Researcher: An arginine in the first turn of a helix marks one end of the site on our target, ribonuclease VapC from Acetobacteraceae.

The target sequence is: MFDTNTVSDIISGIEMVLRRVETLNPATCRISAVTAGEIAYGLARRPDATRLHRLTAAVMERLEVLPWDQAAAARYGLLRADQERQGRSLGALDMMIAAHALATGATLFTNDKAFQGVPDLRLVDARAV

The starting minibinder, 65 residues long, is: SARENRRYMIALYAELLSLAEELIAAGNGDGEADRRERRALEGLYRKYLIRYKKLVKEEEEAEAQ

Modeller: Every structure and binding effect here is a computed estimate, not a measurement.

Researcher: Binder Arg51 forms salt bridges with target Glu15 and Glu22 and lies against target Leu18 and Arg19. Can you tell me whether p.Arg51Met damages the interface?

Modeller: Yes, predicted binding suffers greatly, so the starting design remains the parent sequence, the one each round builds on. No reliable bound arrangement emerges. Methionine avoids the like charge of target Arg19, but losing both salt bridges probably costs much more.

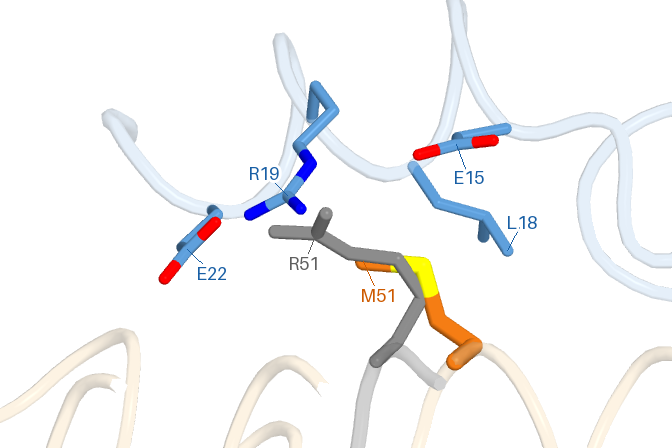
Binder p.Arg51Met near target Glu15, Leu18, Arg19 and Glu22, with the old side chain gray, the new one orange and target residues blue. Here and below, any dashes link polar atoms that lie close in one sampled model; a bond that most other predictions lack is treated as absent in the text.

Researcher: Binder Tyr48 hydrogen-bonds to the backbone of target Ile11, while binder Leu49 has no lasting contact. Does p.Tyr48Phe + p.Leu49Glu disrupt association?

Modeller: No, predicted association improves, and both mutations enter the parent sequence. Phe48 rests against target Gly13 and Leu18, Glu49 stays clear of the target, and binder Leu23 loses touch with target Arg51. A ring without a hydroxyl may suit this nonpolar patch, but the two contributions cannot be separated.

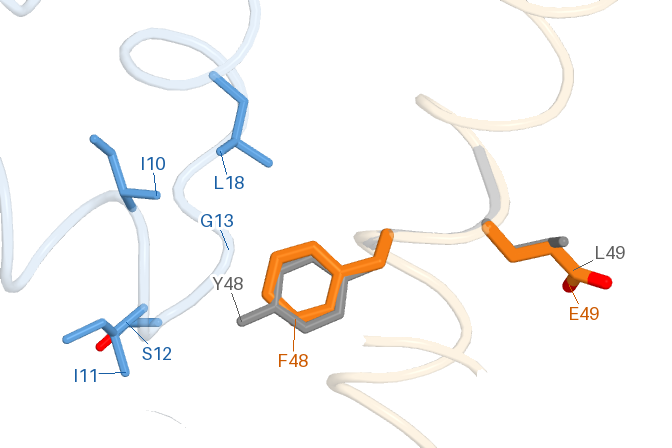
Binder p.Tyr48Phe + p.Leu49Glu with target Ile10, Ile11, Ser12, Gly13 and Leu18.

Researcher: Binder Ala2 makes no consistent contact. Tell me whether p.Ala2Ser gains or loses affinity.

Modeller: Neither; predicted affinity is about the same, and alanine stays. Serine is equally remote from the target, which probably explains why.

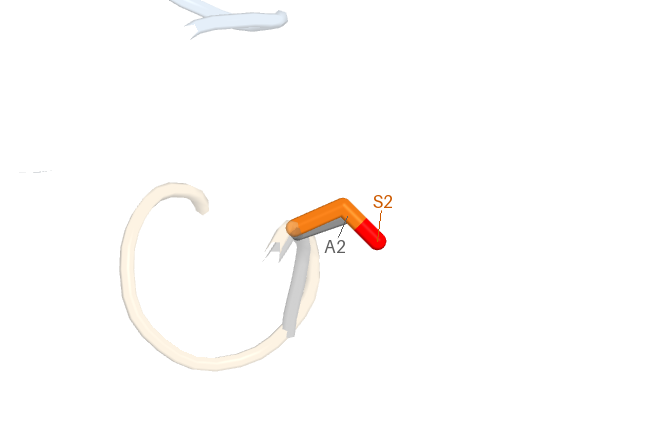
Binder p.Ala2Ser, with no target residue near enough to draw.

Researcher: Binder Glu37 lies against target Arg51 and forms a salt bridge with it. Could p.Glu37Trp boost binding?

Modeller: No, it is predicted to reduce binding sharply and is set aside. Tryptophan still meets target Arg51, and binder Leu23 regains contact there, but packing apparently cannot replace the charge pairing.

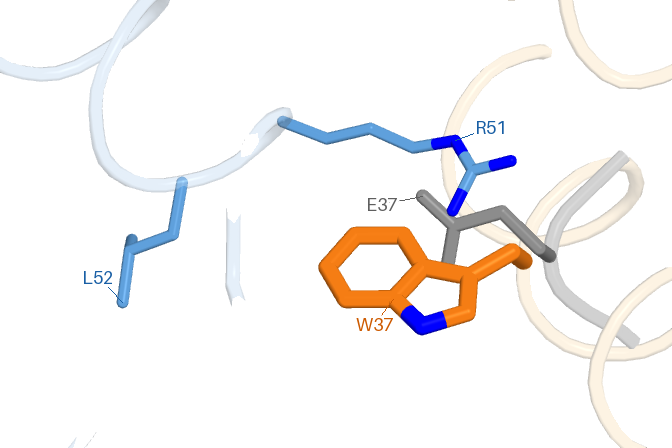
Binder p.Glu37Trp beside target Arg51 and Leu52.

Researcher: Binder Leu44 sits against target Ser12. Would p.Leu44Arg damage the interface?

Modeller: Yes, modelled binding suffers, so leucine stays. Arginine keeps that contact and hydrogen-bonds to the backbone of target Ile11. Binder Tyr8 and Leu23 gain contacts, while binder Leu12 loses target Val59. Placing a charge near target Leu52 and Leu55 may outweigh the gains.

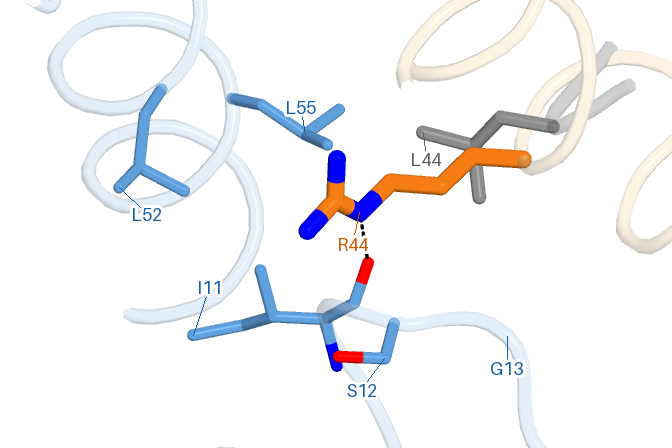
Binder p.Leu44Arg among target Ile11, Ser12, Gly13, Leu52 and Leu55.

Researcher: Binder Glu4 only grazes target Pro26. Does p.Glu4Gln disrupt association?

Modeller: No, predicted association is essentially unaffected, and the parent sequence stands. Glutamine brushes the same proline, suggesting that the charge matters little here.

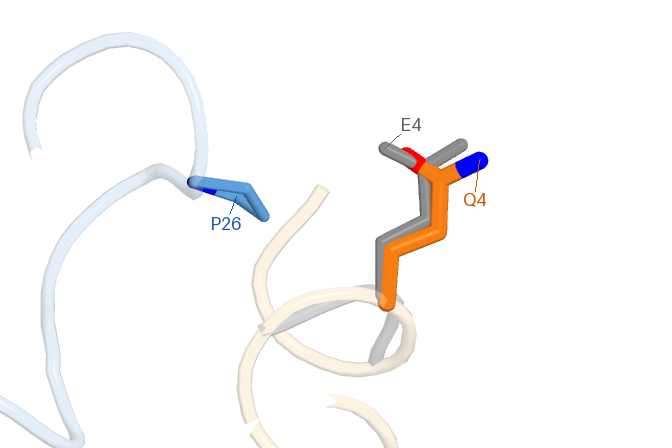
Binder p.Glu4Gln near target Pro26.

Researcher: Back to binder Arg51, which pairs with target Glu15 and Glu22. Tell me whether p.Arg51His gains or loses affinity.

Modeller: It loses predicted affinity, so arginine stays. Histidine hydrogen-bonds to both glutamates and touches target Leu18, while binder Lys54 gains a salt bridge to target Glu22. Being shorter and mostly neutral, histidine probably replaces arginine only partly, whereas methionine offers the glutamates no such bonds.

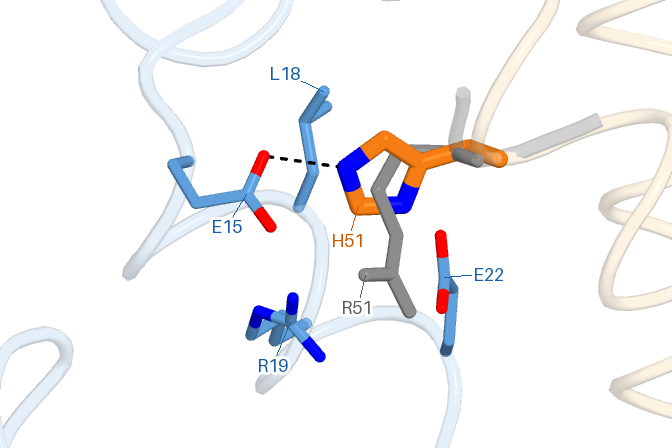
Binder p.Arg51His with target Glu15, Leu18, Arg19 and Glu22.

Researcher: Could p.Glu4Asp, shortening the binder side chain that skims target Pro26, boost binding?

Modeller: No, computed binding stays about level, and the mutation is not kept. Aspartate makes the same faint contact, again suggesting a peripheral position.

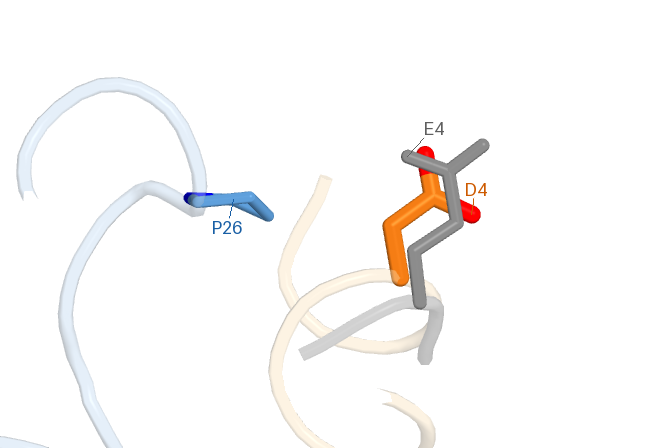
Binder p.Glu4Asp near target Pro26.

Researcher: Binder Tyr8 lies against target Cys29 and Arg62 and hydrogen-bonds to the latter's backbone, while binder Leu44 meets target Ser12. Can you tell me whether p.Tyr8Trp + p.Leu44Gly damages the interface?

Modeller: Yes, predicted binding suffers badly, and both are dropped. The binder cannot be placed with confidence. Tryptophan adds bulk and lacks the hydroxyl, while glycine removes packing and tends to loosen helices, so either or both could be responsible.

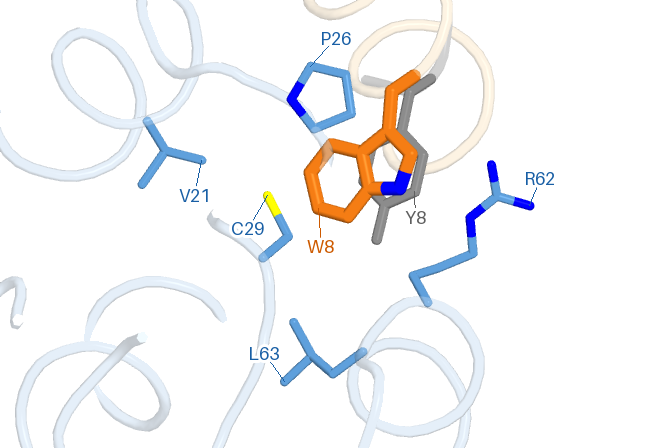
Binder p.Tyr8Trp among target Val21, Pro26, Cys29, Arg62 and Leu63.

Researcher: Binder Ala11 just reaches target Arg62, and binder Leu41 rests on target Arg51. Does p.Ala11Arg + p.Leu41Tyr disrupt association?

Modeller: Yes, modelled association is severely disrupted, so neither is kept. Arg11 brings a positive charge close to target Arg62, Tyr41 still touches target Arg51, and binder Leu12 loses target Val59. Repulsion and crowding by the larger ring are both plausible, but this round isolates neither.

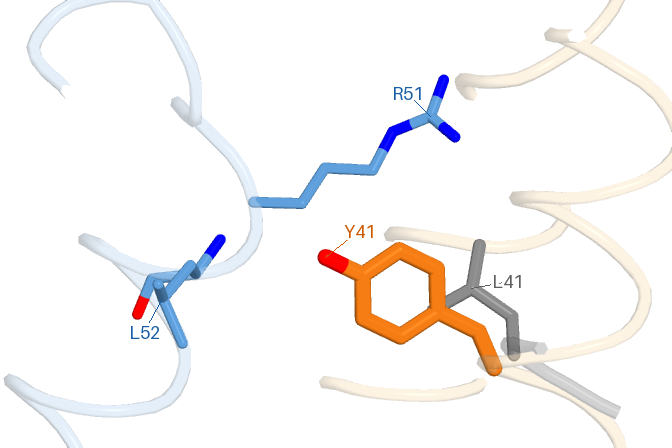
Binder p.Leu41Tyr beside target Arg51 and Leu52.

Researcher: Binder Tyr13 contacts target Leu18 and Glu22, hydrogen-bonding to the glutamate. Tell me whether p.Tyr13Leu gains or loses affinity.

Modeller: It loses a great deal of predicted affinity, and tyrosine stays. There is no dependable complex to inspect. Leucine presumably misses both the ring's reach and its hydrogen bond.

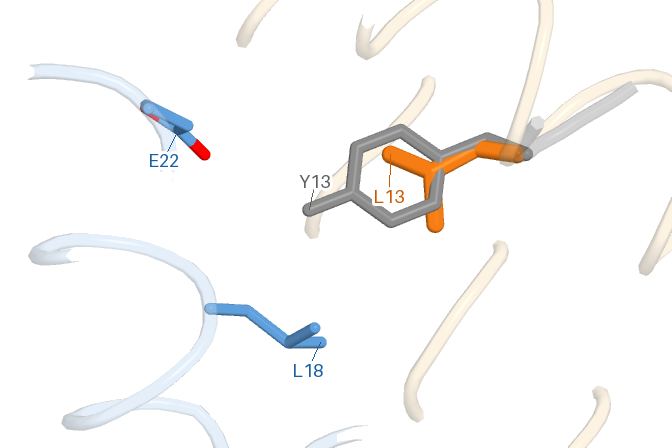
Binder p.Tyr13Leu with target Leu18 and Glu22.

Researcher: Binder Ala40 makes only glancing contact with target Arg51. Could p.Ala40Val boost binding?

Modeller: Yes, it is predicted to boost binding and joins the parent sequence. Valine reaches target Leu52, probably filling nonpolar space that alanine leaves open. Binder Leu23 gains packing and a backbone hydrogen bond with target Arg51. Binder Tyr8 shifts its packing from target Arg62 to Pro26, and binder Asn5 loses its bonds to the backbone of target Val21 and Glu22.

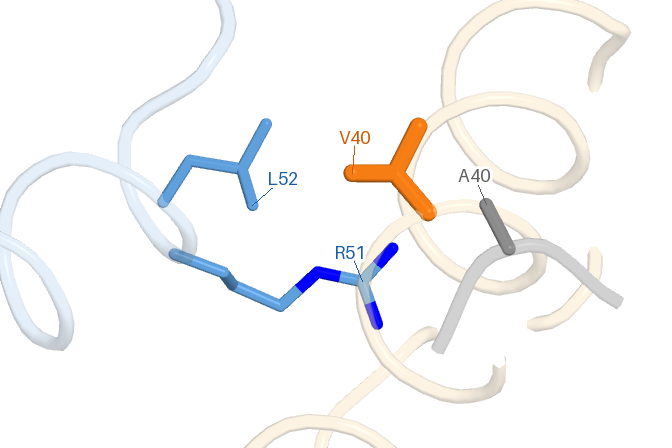
Binder p.Ala40Val beside target Arg51 and Leu52.

Researcher: Binder Ala20 lightly brushes target Leu55. Would p.Ala20Val damage the interface?

Modeller: Yes, binding is expected to suffer, so alanine stays. Valine's own contact is just as faint. Binder Asn5 and Tyr8 recover their earlier contacts, but binder Leu16 loses target Val59 and binder Leu23 loses its hydrogen bond. The extra bulk may subtly reseat the binder.

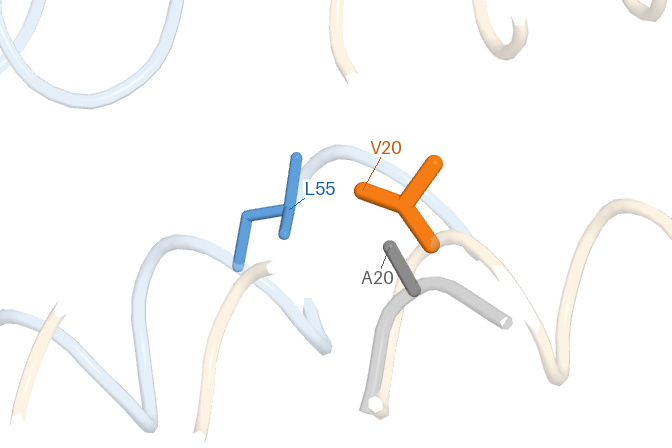
Binder p.Ala20Val near target Leu55.

Researcher: Binder Ala26 grazes target Arg51. Binder Glu37, besides its salt bridge, now touches target Ala49 and hydrogen-bonds to the backbone of target Thr50, Arg51 and Leu52. Does p.Ala26Trp + p.Glu37Tyr disrupt association?

Modeller: Yes, predicted association is heavily disrupted, and the pair is discarded. No trustworthy placement results. Glutamate appears to cap the start of that target helix, where exposed backbone amides favor a negative charge. Losing it would fit the p.Glu37Trp result, although Trp26 may also contribute.

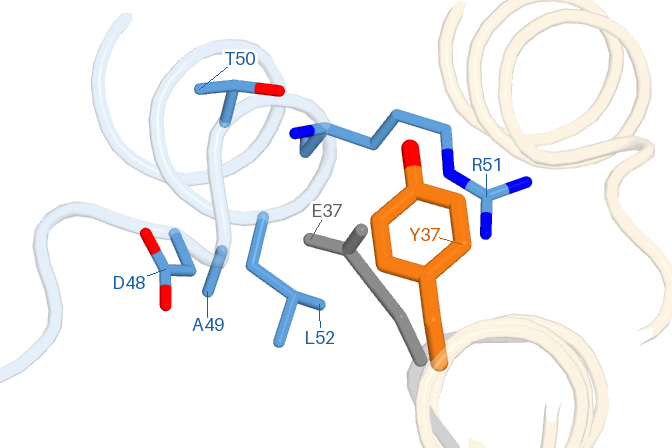
Binder p.Glu37Tyr, overlaid on the earlier design's pose, with target Asp48, Ala49, Thr50, Arg51 and Leu52.

Researcher: Binder Leu12 leans on target Arg62. Tell me whether p.Leu12Val gains or loses affinity.

Modeller: It gains predicted affinity and enters the parent sequence. Valine keeps that contact, while binder Leu16 adds target Ala58 and binder Leu23 adds target Leu55. The shorter side chain may let the binder's first helix settle more snugly.

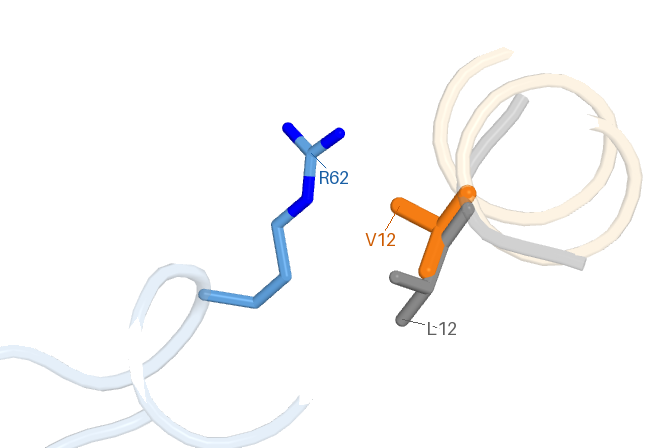
Binder p.Leu12Val beside target Arg62.

Researcher: Binder Phe48 rests on target Leu18. Could p.Phe48Thr boost binding?

Modeller: No, modelled binding falls steeply, so phenylalanine stays. The variant finds no convincing position on the target. Small, polar threonine probably cannot cover the patch that an aromatic ring spans.

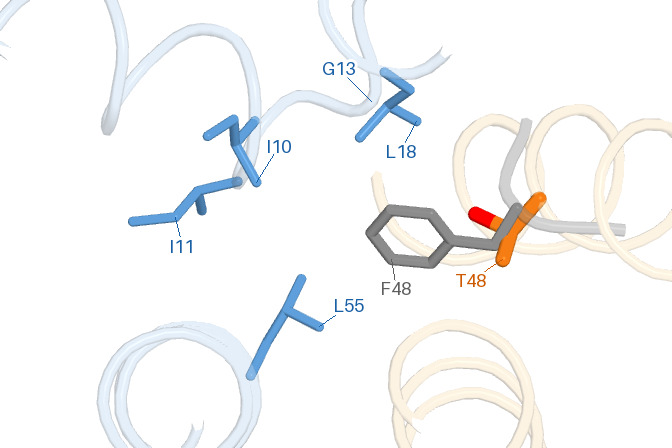
Binder p.Phe48Thr among target Ile10, Ile11, Gly13, Leu18 and Leu55.

Researcher: Binder Val40 contacts target Leu52. Can you tell me whether p.Val40Met damages the interface?

Modeller: No, predicted binding holds about level, and valine is retained. Methionine meets the same leucine, so either nonpolar side chain seems to serve. Binder Met9 loses target Val21 without evident cost.

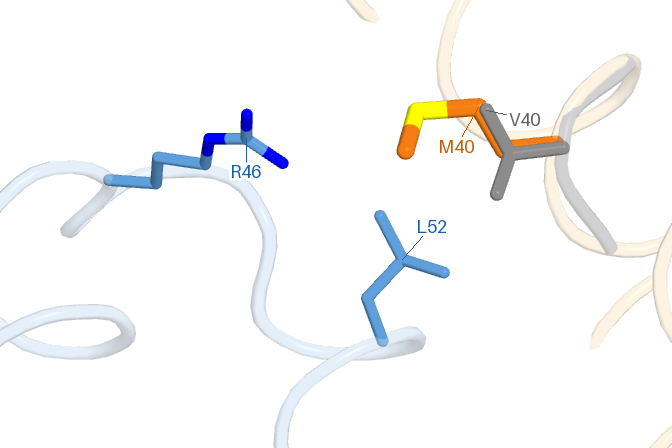
Binder p.Val40Met with target Arg46 and Leu52.

Researcher: Which design ranks highest overall?

Modeller: The one carrying p.Leu12Val + p.Ala40Val + p.Tyr48Phe + p.Leu49Glu. It is predicted to bind far better than the start, with a confidently modelled interface.

Its sequence is: SARENRRYMIAVYAELLSLAEELIAAGNGDGEADRRERRVLEGLYRKFEIRYKKLVKEEEEAEAQ

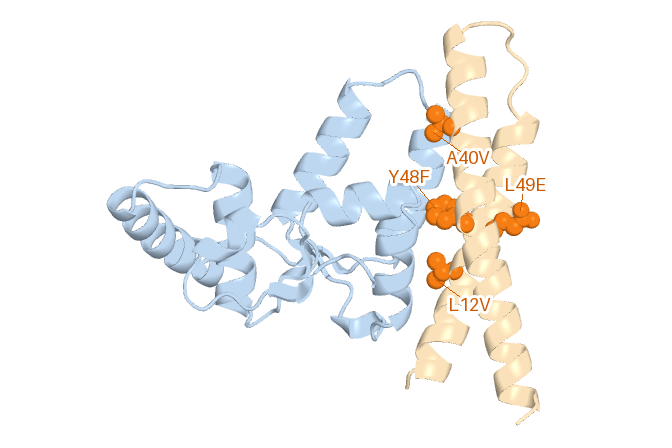
The whole final complex, with the target pale blue, the binder pale orange and side chains that differ from the start as orange spheres.

Researcher: What does this target want from a binder?

Modeller: The predictions favor complementary charges around a nonpolar middle. Binder position 37 suits a glutamate, which pairs with target Arg51 and bonds to the neighboring backbone. Binder position 51 suits an arginine bridging target Glu15 and Glu22, with binder Tyr13 also bonding to the latter. The binder's own Glu15 and Glu22 pair with target Arg62 and Arg54 respectively, though no round varies them.

For packing, they favor phenylalanine at binder position 48 against target Leu18, leucine at binder position 44, and valine or methionine at binder position 40 against target Leu52. Compact residues fare better at binder positions 12 and 20, valine and alanine respectively, while positions 2 and 4 tolerate the conservative mutations tried.

Within the binder, the predictions argue against neutralizing Glu37 or Arg51, removing the rings at 13 or 48, placing arginine at 44 or enlarging Ala20. The pairs p.Tyr8Trp + p.Leu44Gly, p.Ala11Arg + p.Leu41Tyr and p.Ala26Trp + p.Glu37Tyr are also disfavored, with each mutation's share unresolved.